User: My target is a Clostridium transporter, possibly just one domain of it: MGNLISPSPISAPPNSIPSKSRGYNNIDLTGVNINGNALKGLMFKPIYMWLRDGTEFWCWISYIFSPHLGGFMWDGFRWINFEVDLRKIDVYSD
My starting antibody Fv: VH: QVQLQESGPGLVKPSQTLSLTCSFSGFSLSTKLVGVGWIRQPSGKGLEWLAHIEYNDKKYYNPSLKSRLTISKDTSKNQVSLKITSVTAADTAVYFCAHLNVRYRAFRYWGQGTLVTVSS VL: DIQMTQSTSSLSASVGDRVTITCRASQSISNYLNWYQQKPGKAVKLLIYYANNLVSGVPSRFSGSGSGTDYTLTISSLQQEDFATYFCQQGYTSSLTFGQGTKLEIK

Computed backbone of the complex, before any changes:
């Protein structure tokens, strides 16, 4: 039977955290909303995300509806729902 | 591989301040929903939570000990420190530090503990 | 403060037994209840979080149940390595409290 449900994470994220310095900078937000195009190629797999407030986490992007993206965030035990404003994203890495 | 290790003085005289350091690797206190806490266990007794500090710098103390406790972090060194002032023999215990999952307030990974004896 | 009571301080059992350890909170804690195993010479190990969620790598013979004020840890078929002290702990409030522990001993 064909299933139209988006892929969901089934495994814990990688054991090691990527280097922030080798990650992708989120495109300049000087007065302009980003459309999330660069992040579309990273959907449906574990990626590591650094926010401008200095926090970081593993996530799984299930949707991008500018100015937001969302899906799942690793809470240390399981994947939980999350959503974030694209303008708050500093760096991301796969 | 998450690892935590406690270091402390081993022996402290009554009325002095006990200083403990938790050094950890394999996780960051910048990660959302992460904290580090201190738990102690006197010989033959149960576990007593002392304090914890969270990724967002929120600090929580056991109310019965709050006036004597200070917790702090140094995120760049992957360290968390606890000070206990005015110690007595009742503070003799094994002291553990542990990774805290803030969402469920569960201590996921523990150090092996360090014995502190308060003796004149 | 929420007091956590483990009414049994010591429990004797044999390999293969089904063992149940109970924990009662002084008020409802909405499933914010965690279970730990402590063996001499080893780091304390989280077994169960949020009442009934098994931590990855913990054997499936361990399970948690309960709600409100009354919670249980069950070992469905006791193994030699399960002889240890077990603690419950509430995470409902920011003032965390442990039960006094239940020592599981060989019969």
How does it sit on the target?

Advisor: All structures and binding effects here are predictions from modelled interfaces, not measurements. Binder residues carry HC (heavy chain) or LC (light chain), numbered sequentially along each chain; unprefixed residues are the target's.

CDR-H1 lies against a target strand, where HC S30 and HC K32 form backbone hydrogen bonds with E56. In CDR-H3, HC N101 hydrogen-bonds to the backbone of D75, while HC R103 forms a salt bridge with its side chain. CDR-H3, LC L46 and LC Y49 surround the target's loop residue F77.

User: Does HC L33→V + HC N101→Y make it bind better?

Advisor: No, predicted binding is far worse. HC L33 originally rests on D75, and HC N101 touches both D75 and F77. The mutant has no reliable placement. Tyrosine may crowd this loop, but the two changes cannot be separated. The starting design remains the template, our best so far.

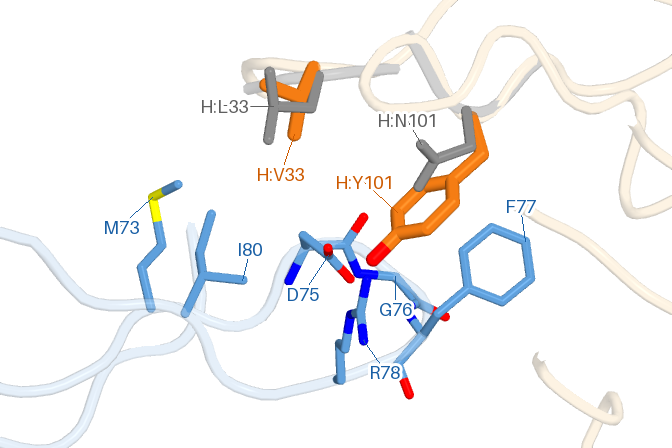
HC L33→V + HC N101→Y on the template's pose near D75 and F77, with old side chains gray, new ones orange and target residues blue. The close-ups each come from a single predicted structure, whose polar contacts are dashed; the text counts only contacts that most of the models share.

User: Say whether HC S28→N + HC K32→F + HC N101→K + LC Y49→H raises binding.

Advisor: It doesn't; it sharply lowers predicted binding. In the template, HC S28 grazes E56, HC K32 lies against T55 and F57, and HC N101 and LC Y49 flank F77. Disturbing the surroundings of F77 may hurt, but the mutant's pose is too uncertain to tell.

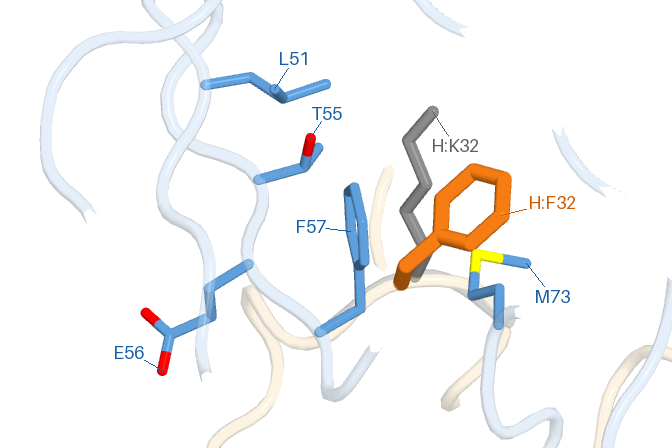
HC K32→F on the template's pose, beside T55, E56 and F57.

User: Is HC S30→N + HC Y55→L expected to enhance or reduce affinity?

Advisor: It is expected to reduce it. HC N30 keeps the E56 backbone bond and adds contact with G54, while HC L55 still meets T55. Elsewhere, HC T31 loses E56, and R78 trades its hydrogen bond with HC Y104 for bonds to LC Y49 and LC N53. These mixed shifts give no clear cause.

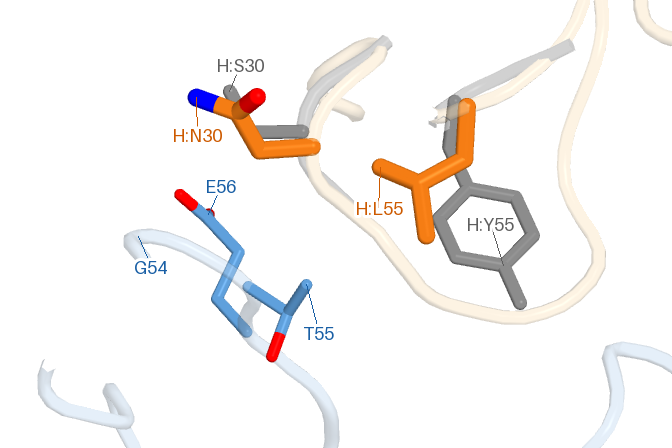
HC S30→N + HC Y55→L beside G54, T55 and E56.

User: Is HC N101→K + LC Y50→W deleterious to binding?

Advisor: Yes, it is predicted to be severely deleterious, and no dependable pose emerges. LC Y50 only brushes R78, whereas HC N101 bonds to the D75 backbone. A long, charged lysine may fit poorly in that small amide's place, though the tryptophan could also contribute.

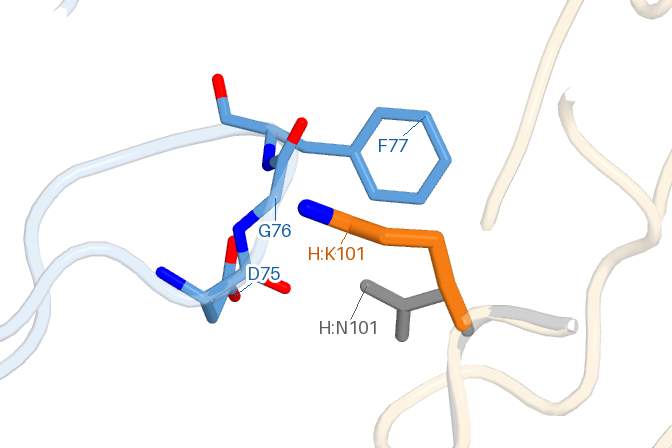
HC N101→K on the template's pose, near D75, G76 and F77.

User: How should HC S30→R + HC L33→F rank against the template?

Advisor: Above it in predicted binding, so both changes carry forward. HC R30 keeps serine's backbone bond to E56. HC F33 reaches M73 and I80 as well as leucine's partner D75, although HC K32 loses its packing on T55 and F57. The larger ring plausibly covers that hydrophobic patch better, but neither change is tested alone.

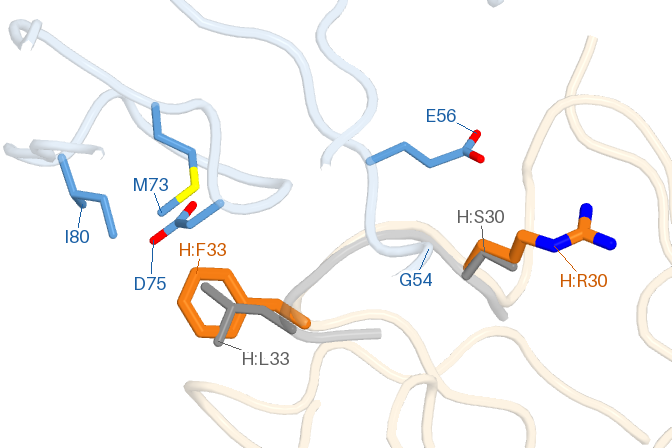
HC S30→R + HC L33→F with E56, M73, D75 and I80.

User: Tag the HC N56→D mutant as better, worse or tie.

Advisor: A predicted tie, so the template stays. Neither the amide nor the acid makes lasting target contact, which may be why the added charge matters little.

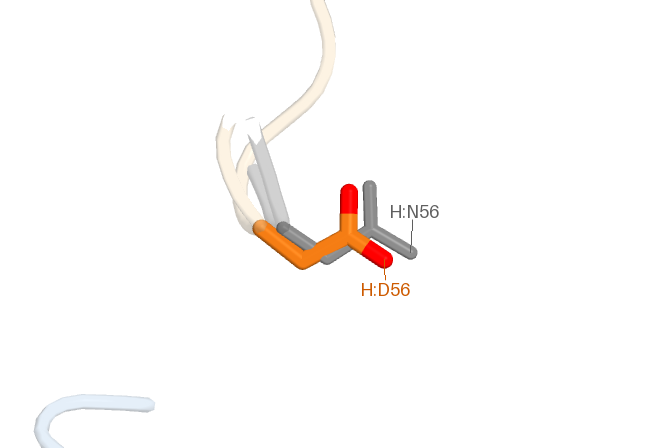
HC N56→D, with no target residue close enough to draw.

User: Does HC T31→Y + HC K32→A improve binding?

Advisor: Yes, predicted binding goes up, and this becomes the template. HC T31 touches E56 and hydrogen-bonds to Y48. Tyrosine instead spreads across Y48, E56, F57 and W58 and bonds to the backbones of W58 and W74. A broad ring with a polar tip seems well suited to these strands. HC A32 keeps the E56 backbone bond and touches F57 in place of M73, so it may share the credit.

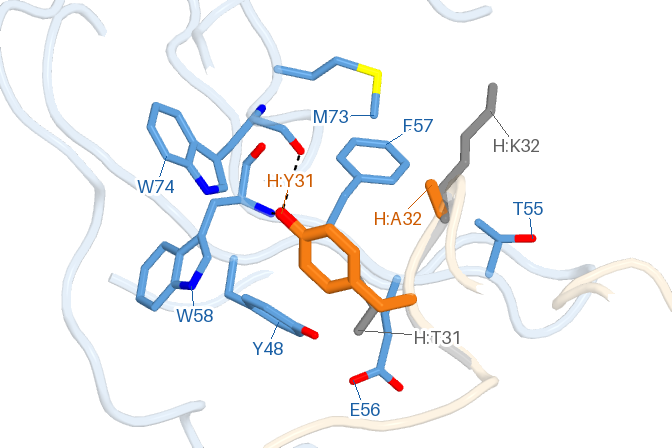
HC T31→Y + HC K32→A among Y48, E56, F57, W58 and W74.

User: Say whether HC Y31→G + HC N101→D raises binding.

Advisor: It doesn't; computed binding falls steeply, and the mutant cannot be placed with confidence. Glycine removes the ring and hydroxyl that engage the strands, while aspartate puts a negative charge near D75. Either could be responsible.

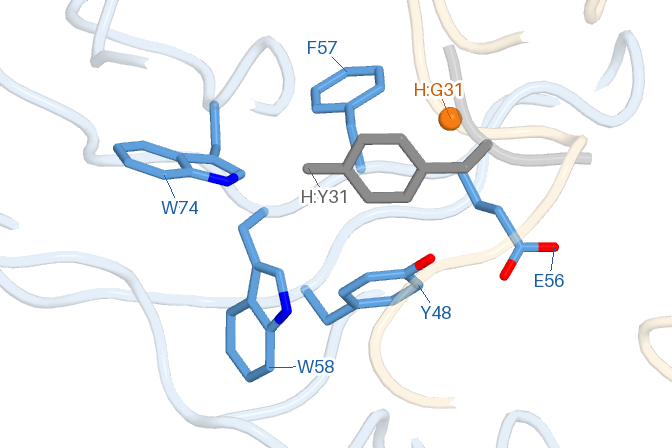
HC Y31→G with Y48, F57, W58 and W74.

User: Should HC R30→K + LC Y49→R + LC Y50→E + LC N53→T enhance or reduce affinity?

Advisor: A large reduction is expected, with no trustworthy pose. In the template, HC R30 holds E56, LC Y49 rests against F77, and LC Y50 and LC N53 skim R78. Swapping an aromatic neighbour of F77 for a charged one is a possible cause, though not an isolated one.

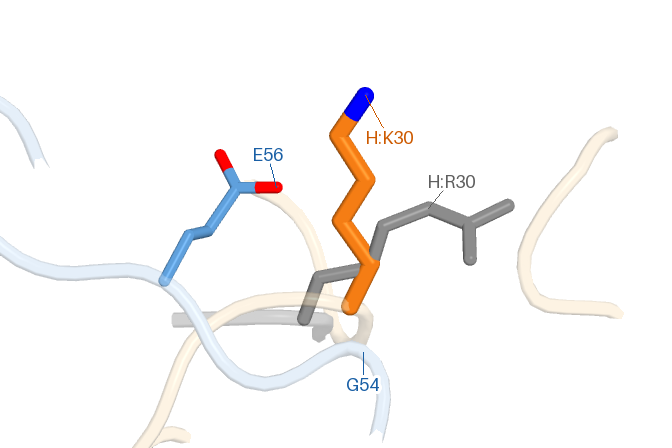
HC R30→K on the template's pose, beside G54 and E56.

User: Is LC N53→K deleterious?

Advisor: No, it is predicted to be advantageous and joins the template. Asparagine hardly reaches R78, and lysine brings a like charge close to it, which would normally repel. Elsewhere, HC S28 gains a hydrogen bond to E56 and HC Y31 gains packing on W74, while HC F33 and HC Y104 lose contacts with D75. The local chemistry does not explain the gain.

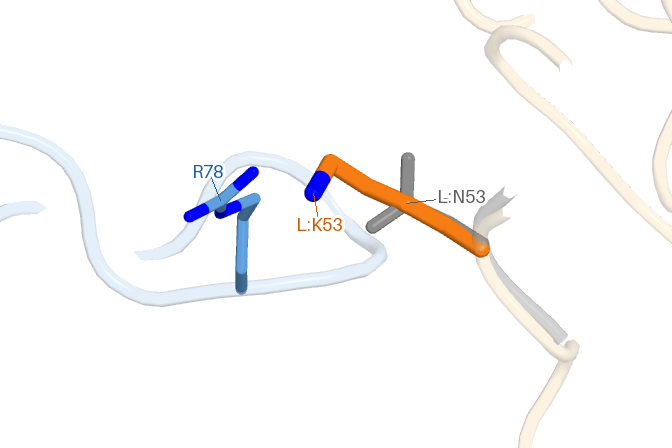
LC N53→K beside R78.

User: Where does HC R30→W + HC Y31→L + HC R103→K + LC K53→Y rank against the template?

Advisor: Far below it in modelled binding. HC W30 keeps the E56 backbone bond, and LC Y53 gains a hydrogen bond to R78. However, HC L31 loses F57, W58 and W74, and HC K103 keeps the D75 salt bridge but loses I80. The HC S28 bond to E56 also disappears. These losses probably outweigh the gains.

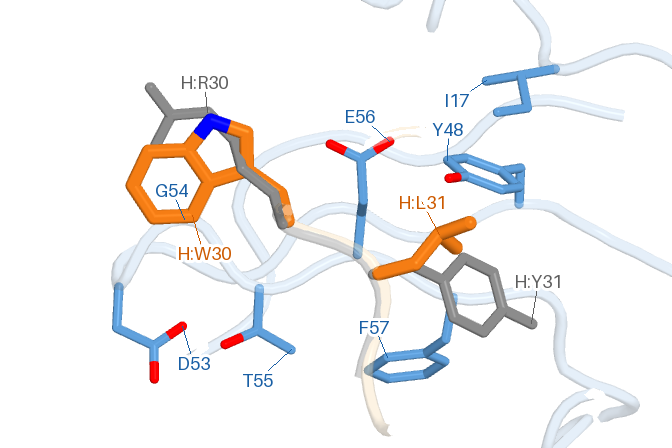
HC R30→W + HC Y31→L near Y48, G54, E56 and F57.

User: Better, worse or tie for HC V36→L + HC Y60→N + HC R105→Q + LC T93→G?

Advisor: Better, by prediction, and all four enter the template. None of these positions touches the target consistently, before or after. Yet HC R30 gains a hydrogen bond to the D53 backbone, and HC F33 and HC Y104 recover their D75 contacts. An indirect adjustment of the loops is possible, with no single change identifiable as the cause.

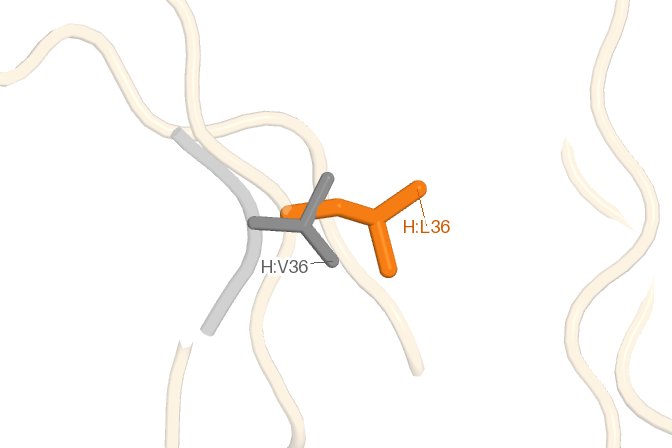
HC V36→L, with no target residue near enough to show.

User: Does HC Y31→T make it bind better?

Advisor: No, it is predicted to bind worse. Threonine hydrogen-bonds to Y48 and touches E56 but gives up F57, W58 and W74. This lone reversal supports a contribution from tyrosine itself, probably through its reach.

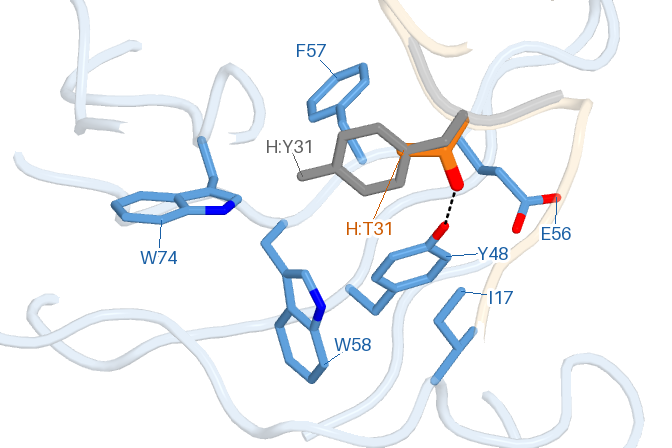
HC Y31→T with Y48, E56, W58 and W74.

User: Say whether HC Y31→H raises binding.

Advisor: It doesn't; it greatly lowers predicted binding. Histidine retains Y48, E56, F57 and the W58 backbone bond, but loses W58 packing and all contact with W74. Its smaller, more polar ring seems a poor substitute, though the contacts don't explain why it costs more than threonine.

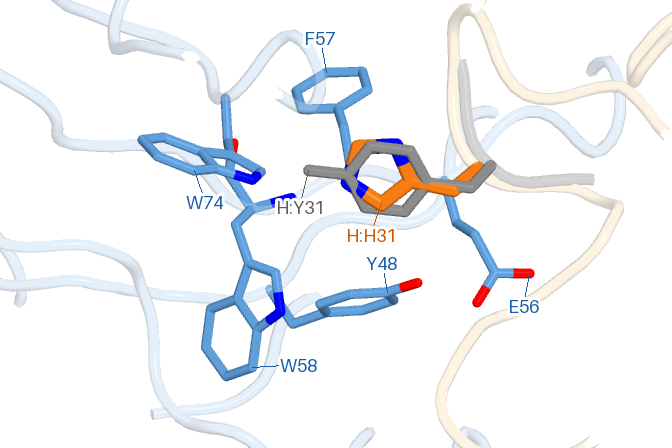
HC Y31→H among Y48, F57, W58 and W74.

User: Is HC N101→H + HC R103→W expected to enhance or reduce affinity?

Advisor: It is expected to reduce it strongly. HC H101 preserves the D75 backbone bond and F77 contact. HC W103 makes no stable contact, forfeiting arginine's D75 salt bridge and I80 packing. HC F33 and HC Y104 also lose D75, and HC R30 loses D53. The missing charge pair is a likely contributor, though histidine may also hurt.

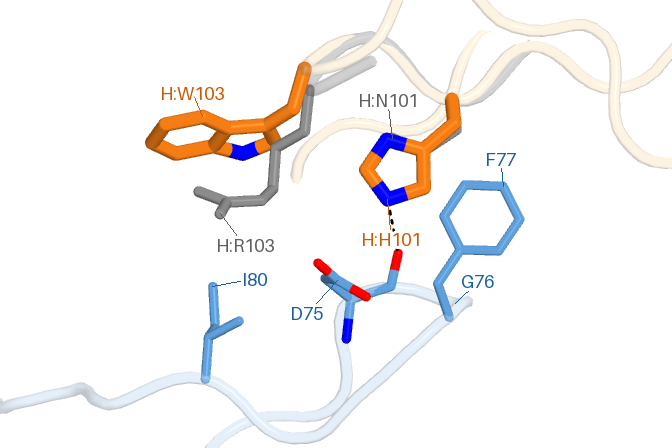
HC N101→H + HC R103→W near D75, F77 and I80.

User: Which design is best overall?

Advisor: The one carrying HC S30→R + HC T31→Y + HC K32→A + HC L33→F + HC V36→L + HC Y60→N + HC R105→Q + LC N53→K + LC T93→G. Its predicted binding is far better than the start's, with a confidently modelled interface.

Its sequence: VH: QVQLQESGPGLVKPSQTLSLTCSFSGFSLRYAFVGLGWIRQPSGKGLEWLAHIEYNDKKNYNPSLKSRLTISKDTSKNQVSLKITSVTAADTAVYFCAHLNVRYQAFRYWGQGTLVTVSS VL: DIQMTQSTSSLSASVGDRVTITCRASQSISNYLNWYQQKPGKAVKLLIYYANKLVSGVPSRFSGSGSGTDYTLTISSLQQEDFATYFCQQGYGSSLTFGQGTKLEIK

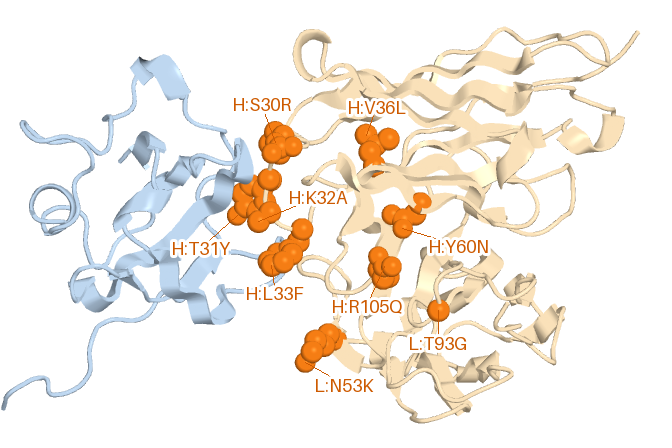
The whole final complex, with the target pale blue, the binder pale orange and side chains that differ from the start as orange spheres.

User: What does this target want from a binder?

Advisor: Along the strands, the predictions favor backbone bonds to E56 from HC positions 30 and 32, best seen with arginine and alanine. The clearest side-chain preference is HC Y31, whose ring and hydroxyl reach W58 and W74. HC F33 offers a hydrophobic ring to M73.

At the target's loop, they favor the small amide of HC N101 at the D75 backbone, positive HC R103 at its carboxylate, and HC Y104, HC R108, LC L46 and LC Y49 around F77. LC K53 and the grouped changes outside the interface also help, for unclear reasons.

They disfavor smaller residues at HC position 31. Replacing HC N101, HC R103 or LC Y49 also looks best avoided, although that evidence comes only from combined changes.